How does a small helical protein hold on to the face of a β-sheet? Here that face mixes greasy side chains with histidines and acids and is bordered by loops, so a binder must cover the nonpolar parts without stranding polar groups. The target is bacterial S-adenosylmethionine decarboxylase proenzyme.

Target sequence: MQSLGRHVLAEIYGCRFEVLNDVKKVEDIMVNAALEAGAEIREFVFHKFSPQGVSGVVVISESHLAIHTWPELGYAALDVFTCGDRVNPWDACNYVAEMFSAGDMKASEVKRGLMEQPEERLVANM

Starting 66-residue binder: SERAKRILRVIAILLKETGDFVEAYVEAKNGKTPYIPETEEEFIITVETTLARIETALEMLAEEQQ

Predicted structure:
Amino acid sequence: MQSLGRHVLAEIYGCRFEVLNDVKKVEDIMVNAALEAGAEIREFVFHKFSPQGVSGVVVISESHLAIHTWPELGYAALDVFTCGDRVNPWDACNYVAEMFSAGDMKASEVKRGLMEQPEERLVANM
Amino acid sequence: SERAKRILRVIAILLKETGDFVEAYVEAKNGKTPYIPETEEEFIITVETTLARIETALEMLAEEQQ
């Protein structure tokens, strides 16, 4: 049984202001998170907002990773949406939290259209 | 600019992903696939999140033109 996609929403806490406010560091961490999770990157774009904060999107084959940071709170919101089973979104989230040296991460997976389907084996068991 | 093209490419891909996701949801609700979201709220959260990323990319594009 397969889902339509996996969407992990992660809240990352206890990060240093200067790291979350550095667009190049945030970009490097997010791109490497995608590569470590086994993704093929298609495009990415990152942007530094005034007076602080970074947003970015890494688009991979049929999915994406996105982040927005609040350096003043030591907080980042990360979402990883994947289709298929090539990329484990939890691996990407864990990598990002580790590279930001986060004090804590709270994450949950939003599942859509999940069905367990052993029916081909059911026929064999009849 | 090259950066503007990259931003537009990201927007185009996110729009396609969002449309594909919504269409898959409609097909699931009509019983055409075995995939059924656990709740309608989870579907809405995913759509709202992806739309927010598109809005952010549009802001990046607007600032690139300034």

All structures and outcomes here come from computation, and none from laboratory measurement. Every change is to the binder, and each round builds on the best design so far, initially a design with no reliable placement on the target.

Could R3Q in the first helix, Y35P in the loop and E42D in the second helix together weaken the interaction?

Result: Yes, they are predicted to weaken it, and are dropped. Neither design docks convincingly, so contacts cannot tell us why.

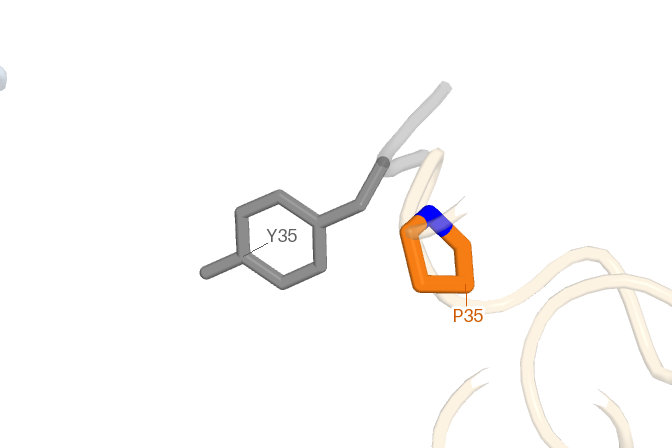
Y35P, with no target residue near enough to draw; close-ups show the old side chain in gray, the new in orange and target residues in blue. Dashes in these pictures mark polar contacts in a single prediction; the discussion ignores those that don't recur across predictions.

Does a variant with R9N and E17D in the first helix and Y35V in the loop bind more tightly than the starting design?

Result: No, less tightly by prediction. All the new side chains are smaller, but with the placement still uncertain, none can be singled out.

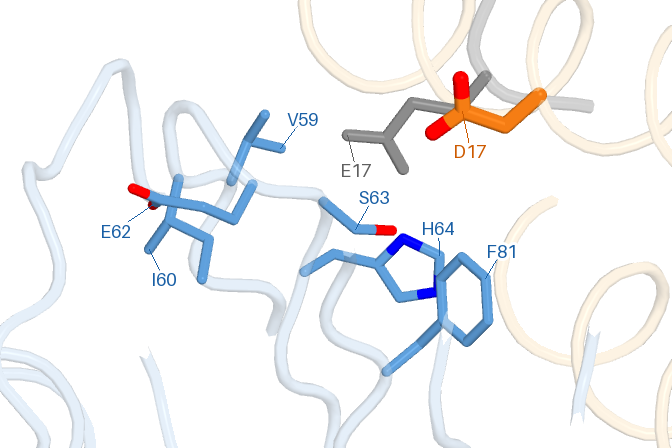
E17D with target V59, I60, E62, S63, H64 and F81.

What is the net effect on binding of Y35P alone?

Result: A predicted net loss. Proline removes an aromatic ring and restricts the loop backbone. Either might matter, but there is no trustworthy pose to consult.

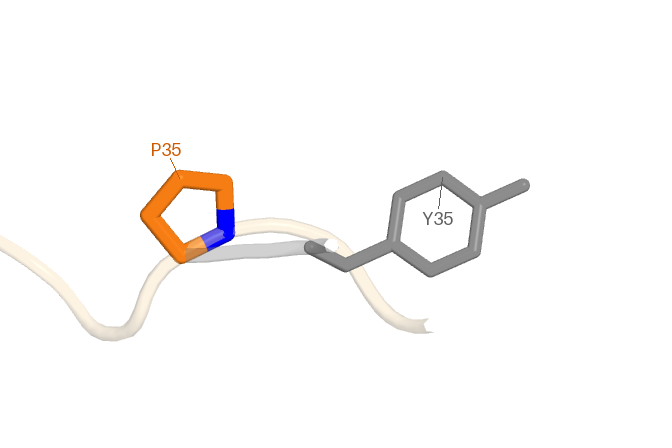
Y35P, with no target residue close enough to show.

Claim: the E42H variant, altered in the second helix, binds about as well as the starting design. True or false?

Result: False; it is predicted to bind worse. Trading an acid for a mostly neutral ring leaves the docking unresolved and the loss unexplained.

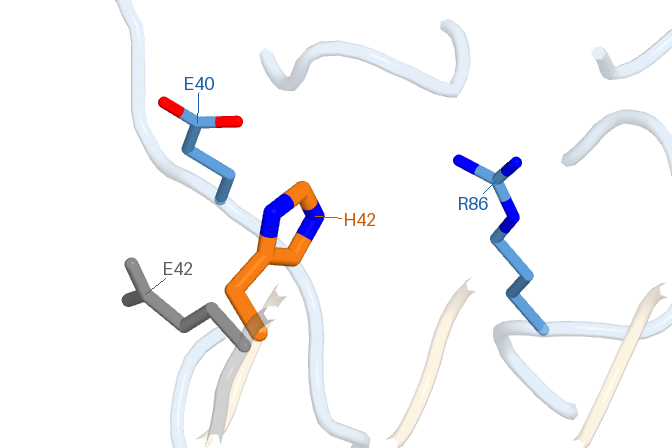
E42H with target E40 and R86.

How does A57L, in the second helix, affect recognition of the target?

Result: Predicted recognition improves, and the change is kept. A credible pose emerges, with binder L57 resting against target V57. Leucine reaches farther than alanine and probably supplies a nonpolar foothold on the sheet.

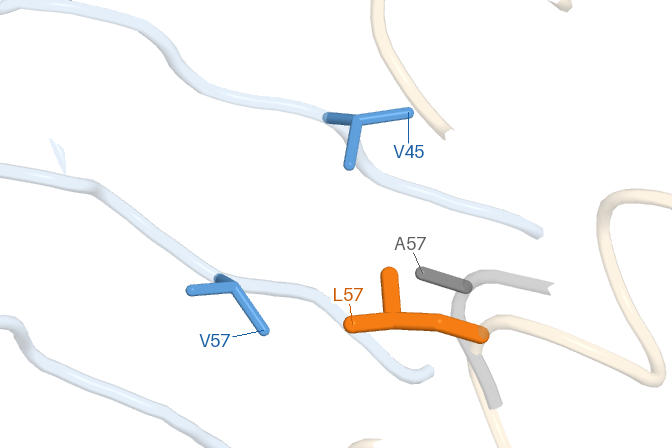
A57L with target V45 and V57.

Could M60K, about a helical turn farther along, weaken the interaction?

Result: Yes, it likely weakens it greatly. Binder M60 lies against target V45 and H47, and with lysine the pose becomes unreliable. Both side chains are long and flexible, but lysine's charged tip is presumably costly to shield from water here.

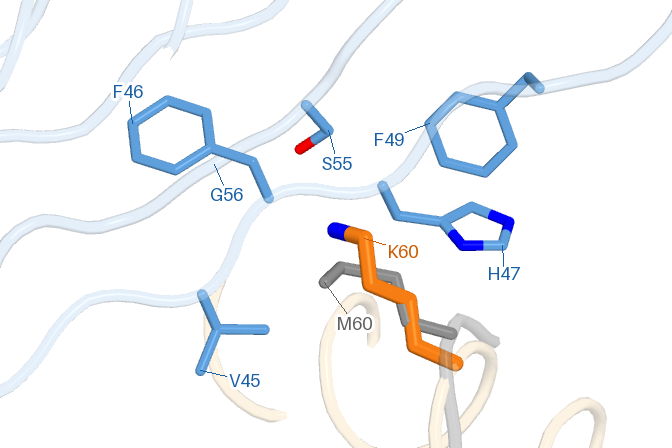
M60K with target V45, F46, H47, F49, S55 and G56.

Does the R3M variant bind more tightly than the best design so far?

Result: No, far less tightly in the model. Binder R3, in the first helix, hydrogen-bonds to the backbone of target F46. Methionine's side chain cannot donate that bond, which may be why the binder loses its defined position.

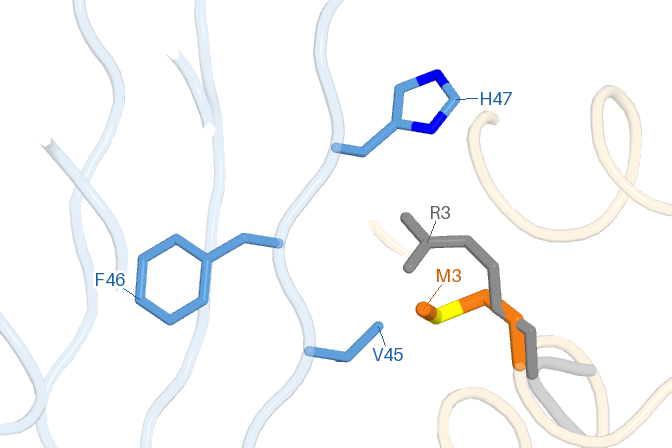
R3M with target V45, F46 and H47.

What is the net effect on binding of T56D, in the second helix?

Result: A large predicted gain, so D56 joins L57. Threonine leans on target F49, whereas aspartate sits against target S55 and hydrogen-bonds to it and to H68. Its carboxylate seems well matched to these polar partners.

The surroundings adjust too. Binder E59 replaces E63 against target F49, binder M60 reaches target S55, and binder L14 meets target V57.

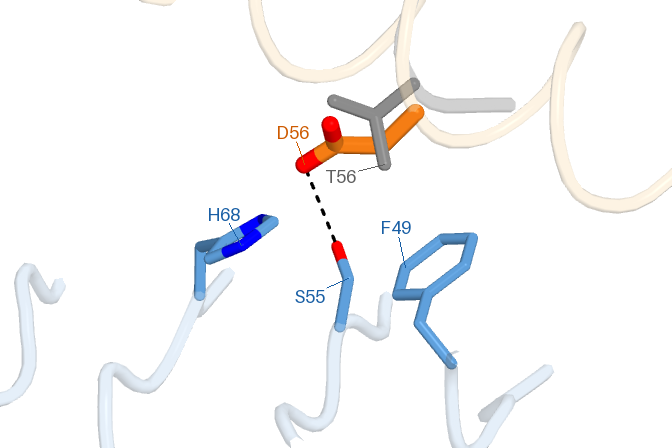
T56D with target F49, S55 and H68.

Claim: the D56P variant and the best design so far bind about equally. True or false?

Result: False; predicted binding is much worse. Proline only grazes target F49 and S55, the hydrogen bonds vanish, and binder E59 and M60 lose their hold on target F49 and S55, respectively. Proline may also distort the helix.

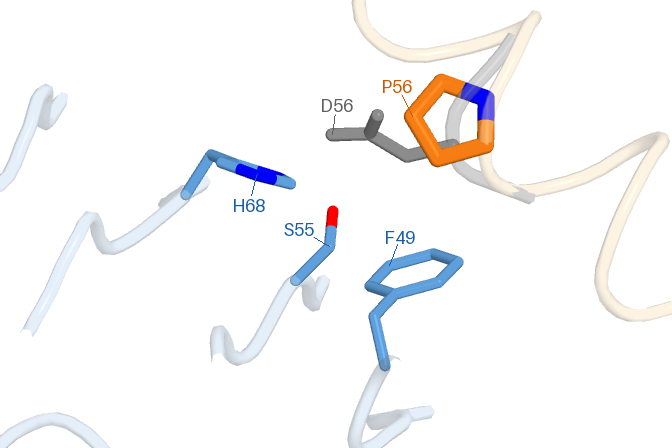
D56P with target F49, S55 and H68.

What does T50S, in the same helix, do to recognition?

Result: Predicted recognition looks essentially the same, and T50 stays. Threonine only brushes target H64, and serine makes no lasting contact. Binder T46 also loses its hydrogen bond to target H7, suggesting that neither interaction carries much weight.

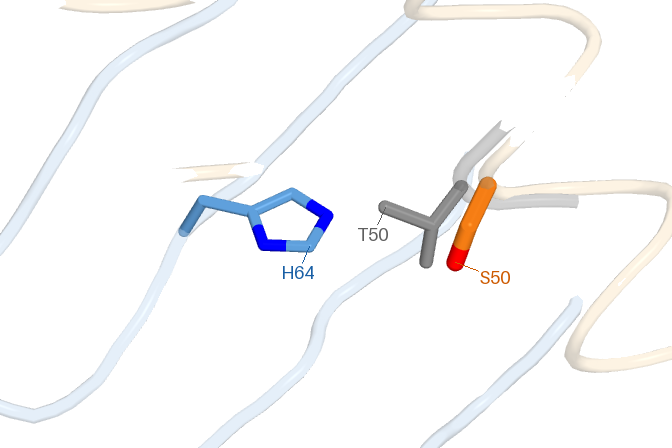
T50S with target H64.

Could R6Q, in the first helix, weaken the interaction?

Result: Yes, a severe weakening is predicted, with no dependable pose left. Binder R6 makes only glancing contact with target E43, F44 and V45, too little to explain the loss. Its positive charge near the acidic E43 may matter.

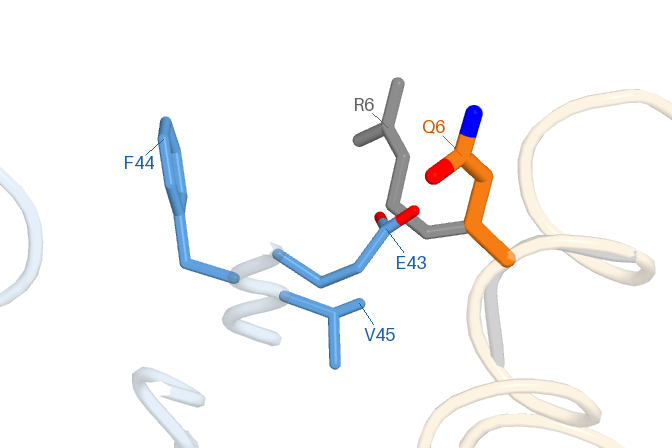
R6Q with target E43, F44 and V45.

Does a variant with E42D, T46V and E63D, all in the second helix, bind more tightly than the best design so far?

Result: Yes, more tightly by prediction, and all three are kept. Binder V46 gives up threonine's hydrogen bond to target H7, still touches H7 and F81, and adds target V110, a setting that plausibly suits a nonpolar side chain. The shortened acids keep their partners: binder D42 against target V110, and binder D63 hydrogen-bonded to target H47.

The binder's loop also gains backbone-to-backbone hydrogen bonds, from P34 to target M115 and from I36 to target G113, while I36 settles against M115. No single change can take the credit.

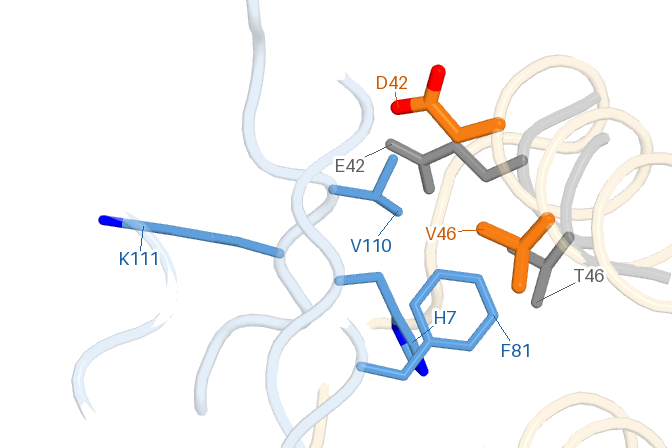
T46V and E42D with target H7, F81, V110 and K111.

What is the net effect on binding of R53N, in the middle of the second helix?

Result: A large predicted loss. Binder R53 lies against target A66 and forms a salt bridge with target D79. Short, neutral asparagine manages only a hydrogen bond to D79. New contacts elsewhere, including binder I7 with target V45, apparently cannot replace arginine's reach and charge.

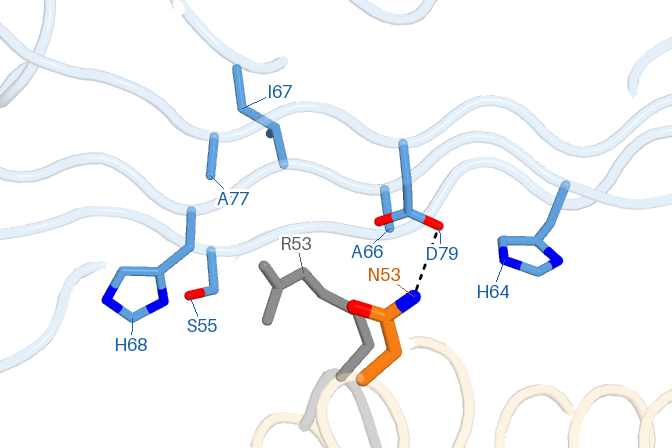
R53N with target S55, H64, A66, I67, H68, A77 and D79.

Claim: the D56Q variant binds about as well as the best design so far. True or false?

Result: False; it is expected to bind far worse. Glutamine touches target H68 but loses aspartate's hydrogen bonds to H68 and S55. Binder L14 also leaves target V57, and the backbone bond from binder P34 to target M115 breaks. Taken with threonine and proline, this suggests that polarity alone is insufficient and that aspartate's length and charge suit the spot.

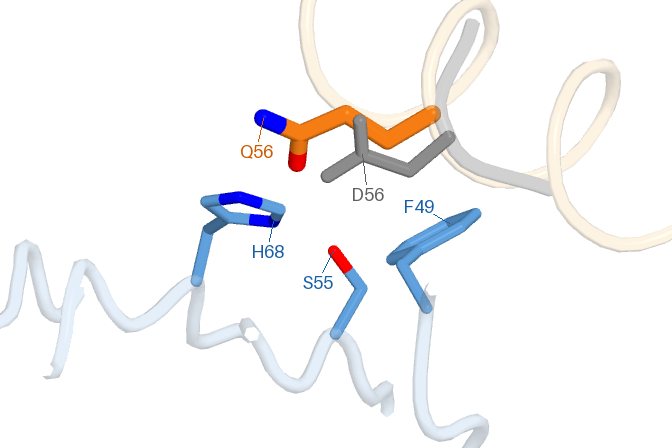
D56Q with target F49, S55 and H68.

How does P34E, in the loop, affect recognition?

Result: Predicted recognition suffers, and proline stays. The backbone bond to target M115 disappears, while binder E34 touches target M1 and comes near the like charge of target E116. Glutamate has a backbone carbonyl too, so repulsion or a looser loop may be what breaks the pairing.

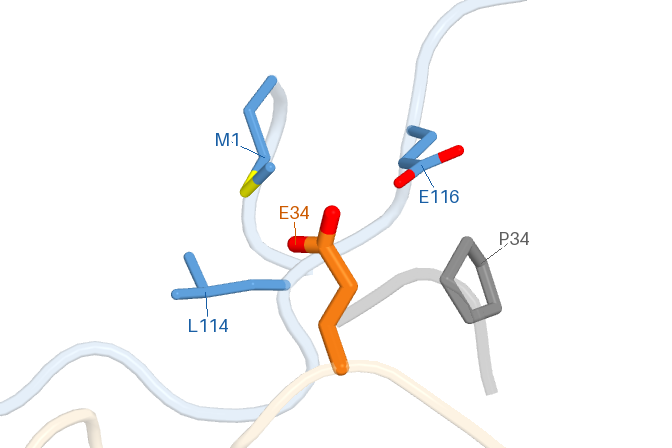
P34E with target M1, L114 and E116.

Could F21D in the first helix, combined with P34E and I36V in the loop, weaken the interaction?

Result: Yes, it likely weakens it drastically, leaving no convincing pose. Beforehand, binder F21 rests on target H7, binder P34 pairs with target M115, and binder I36 bonds to the backbone of target G113 while lying along G113, L114 and M115. P34E is unfavorable alone, and losing nonpolar bulk may add to the damage, but the other changes are not tested separately.

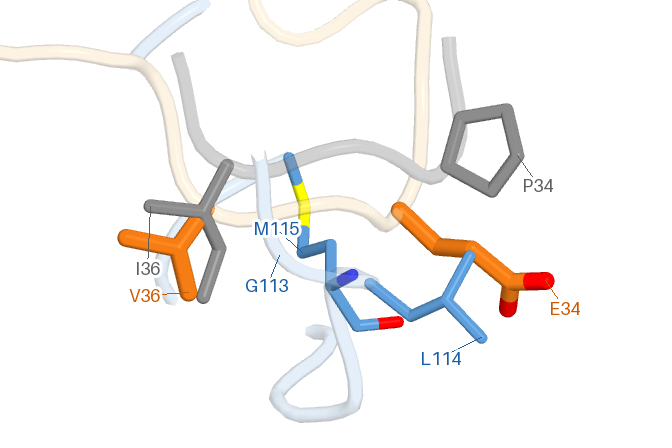
I36V and P34E with target G113, L114 and M115.

The best design overall carries E42D, T46V, T56D, A57L and E63D. It is predicted to bind far better than the start, with a confidently modelled interface.

Final sequence: SERAKRILRVIAILLKETGDFVEAYVEAKNGKTPYIPETEEDFIIVVETTLARIEDLLEMLADEQQ

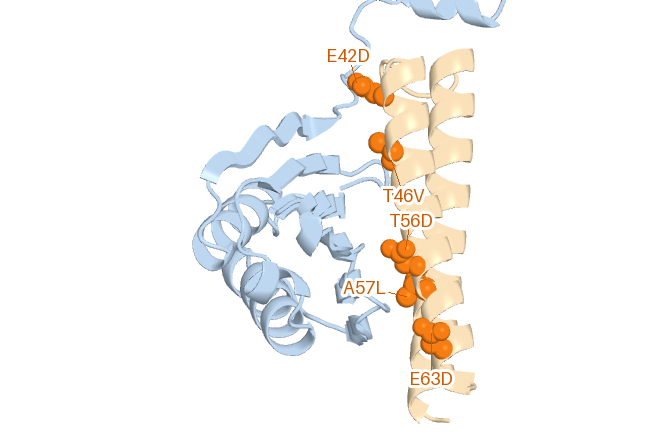
The final complex, with the target pale blue, the binder pale orange and side chains that differ from the start as orange spheres.

So what does this target want? The predictions favor nonpolar cover for target V45 and V57, supplied by methionine at binder position 60 and leucine at 57, with binder V10 and L14 alongside in the model. They favor specific polar partners as well: aspartate at binder 56 for target S55 and H68, and arginine at binder 53 for target D79. Arginines at binder 3 and 6 are also preferred, and in the final model they hydrogen-bond to the backbone of target F46 and F44.

The favored loop keeps P34, Y35 and I36 along the target's R112 to M115 stretch. Binder D42, V46 and D63 are supported only as a set, while position 50 tolerates serine. The predictions argue against lysine at binder 60, glutamate at 34, proline or glutamine at 56, and neutral replacements for the arginines at 3, 6 and 53.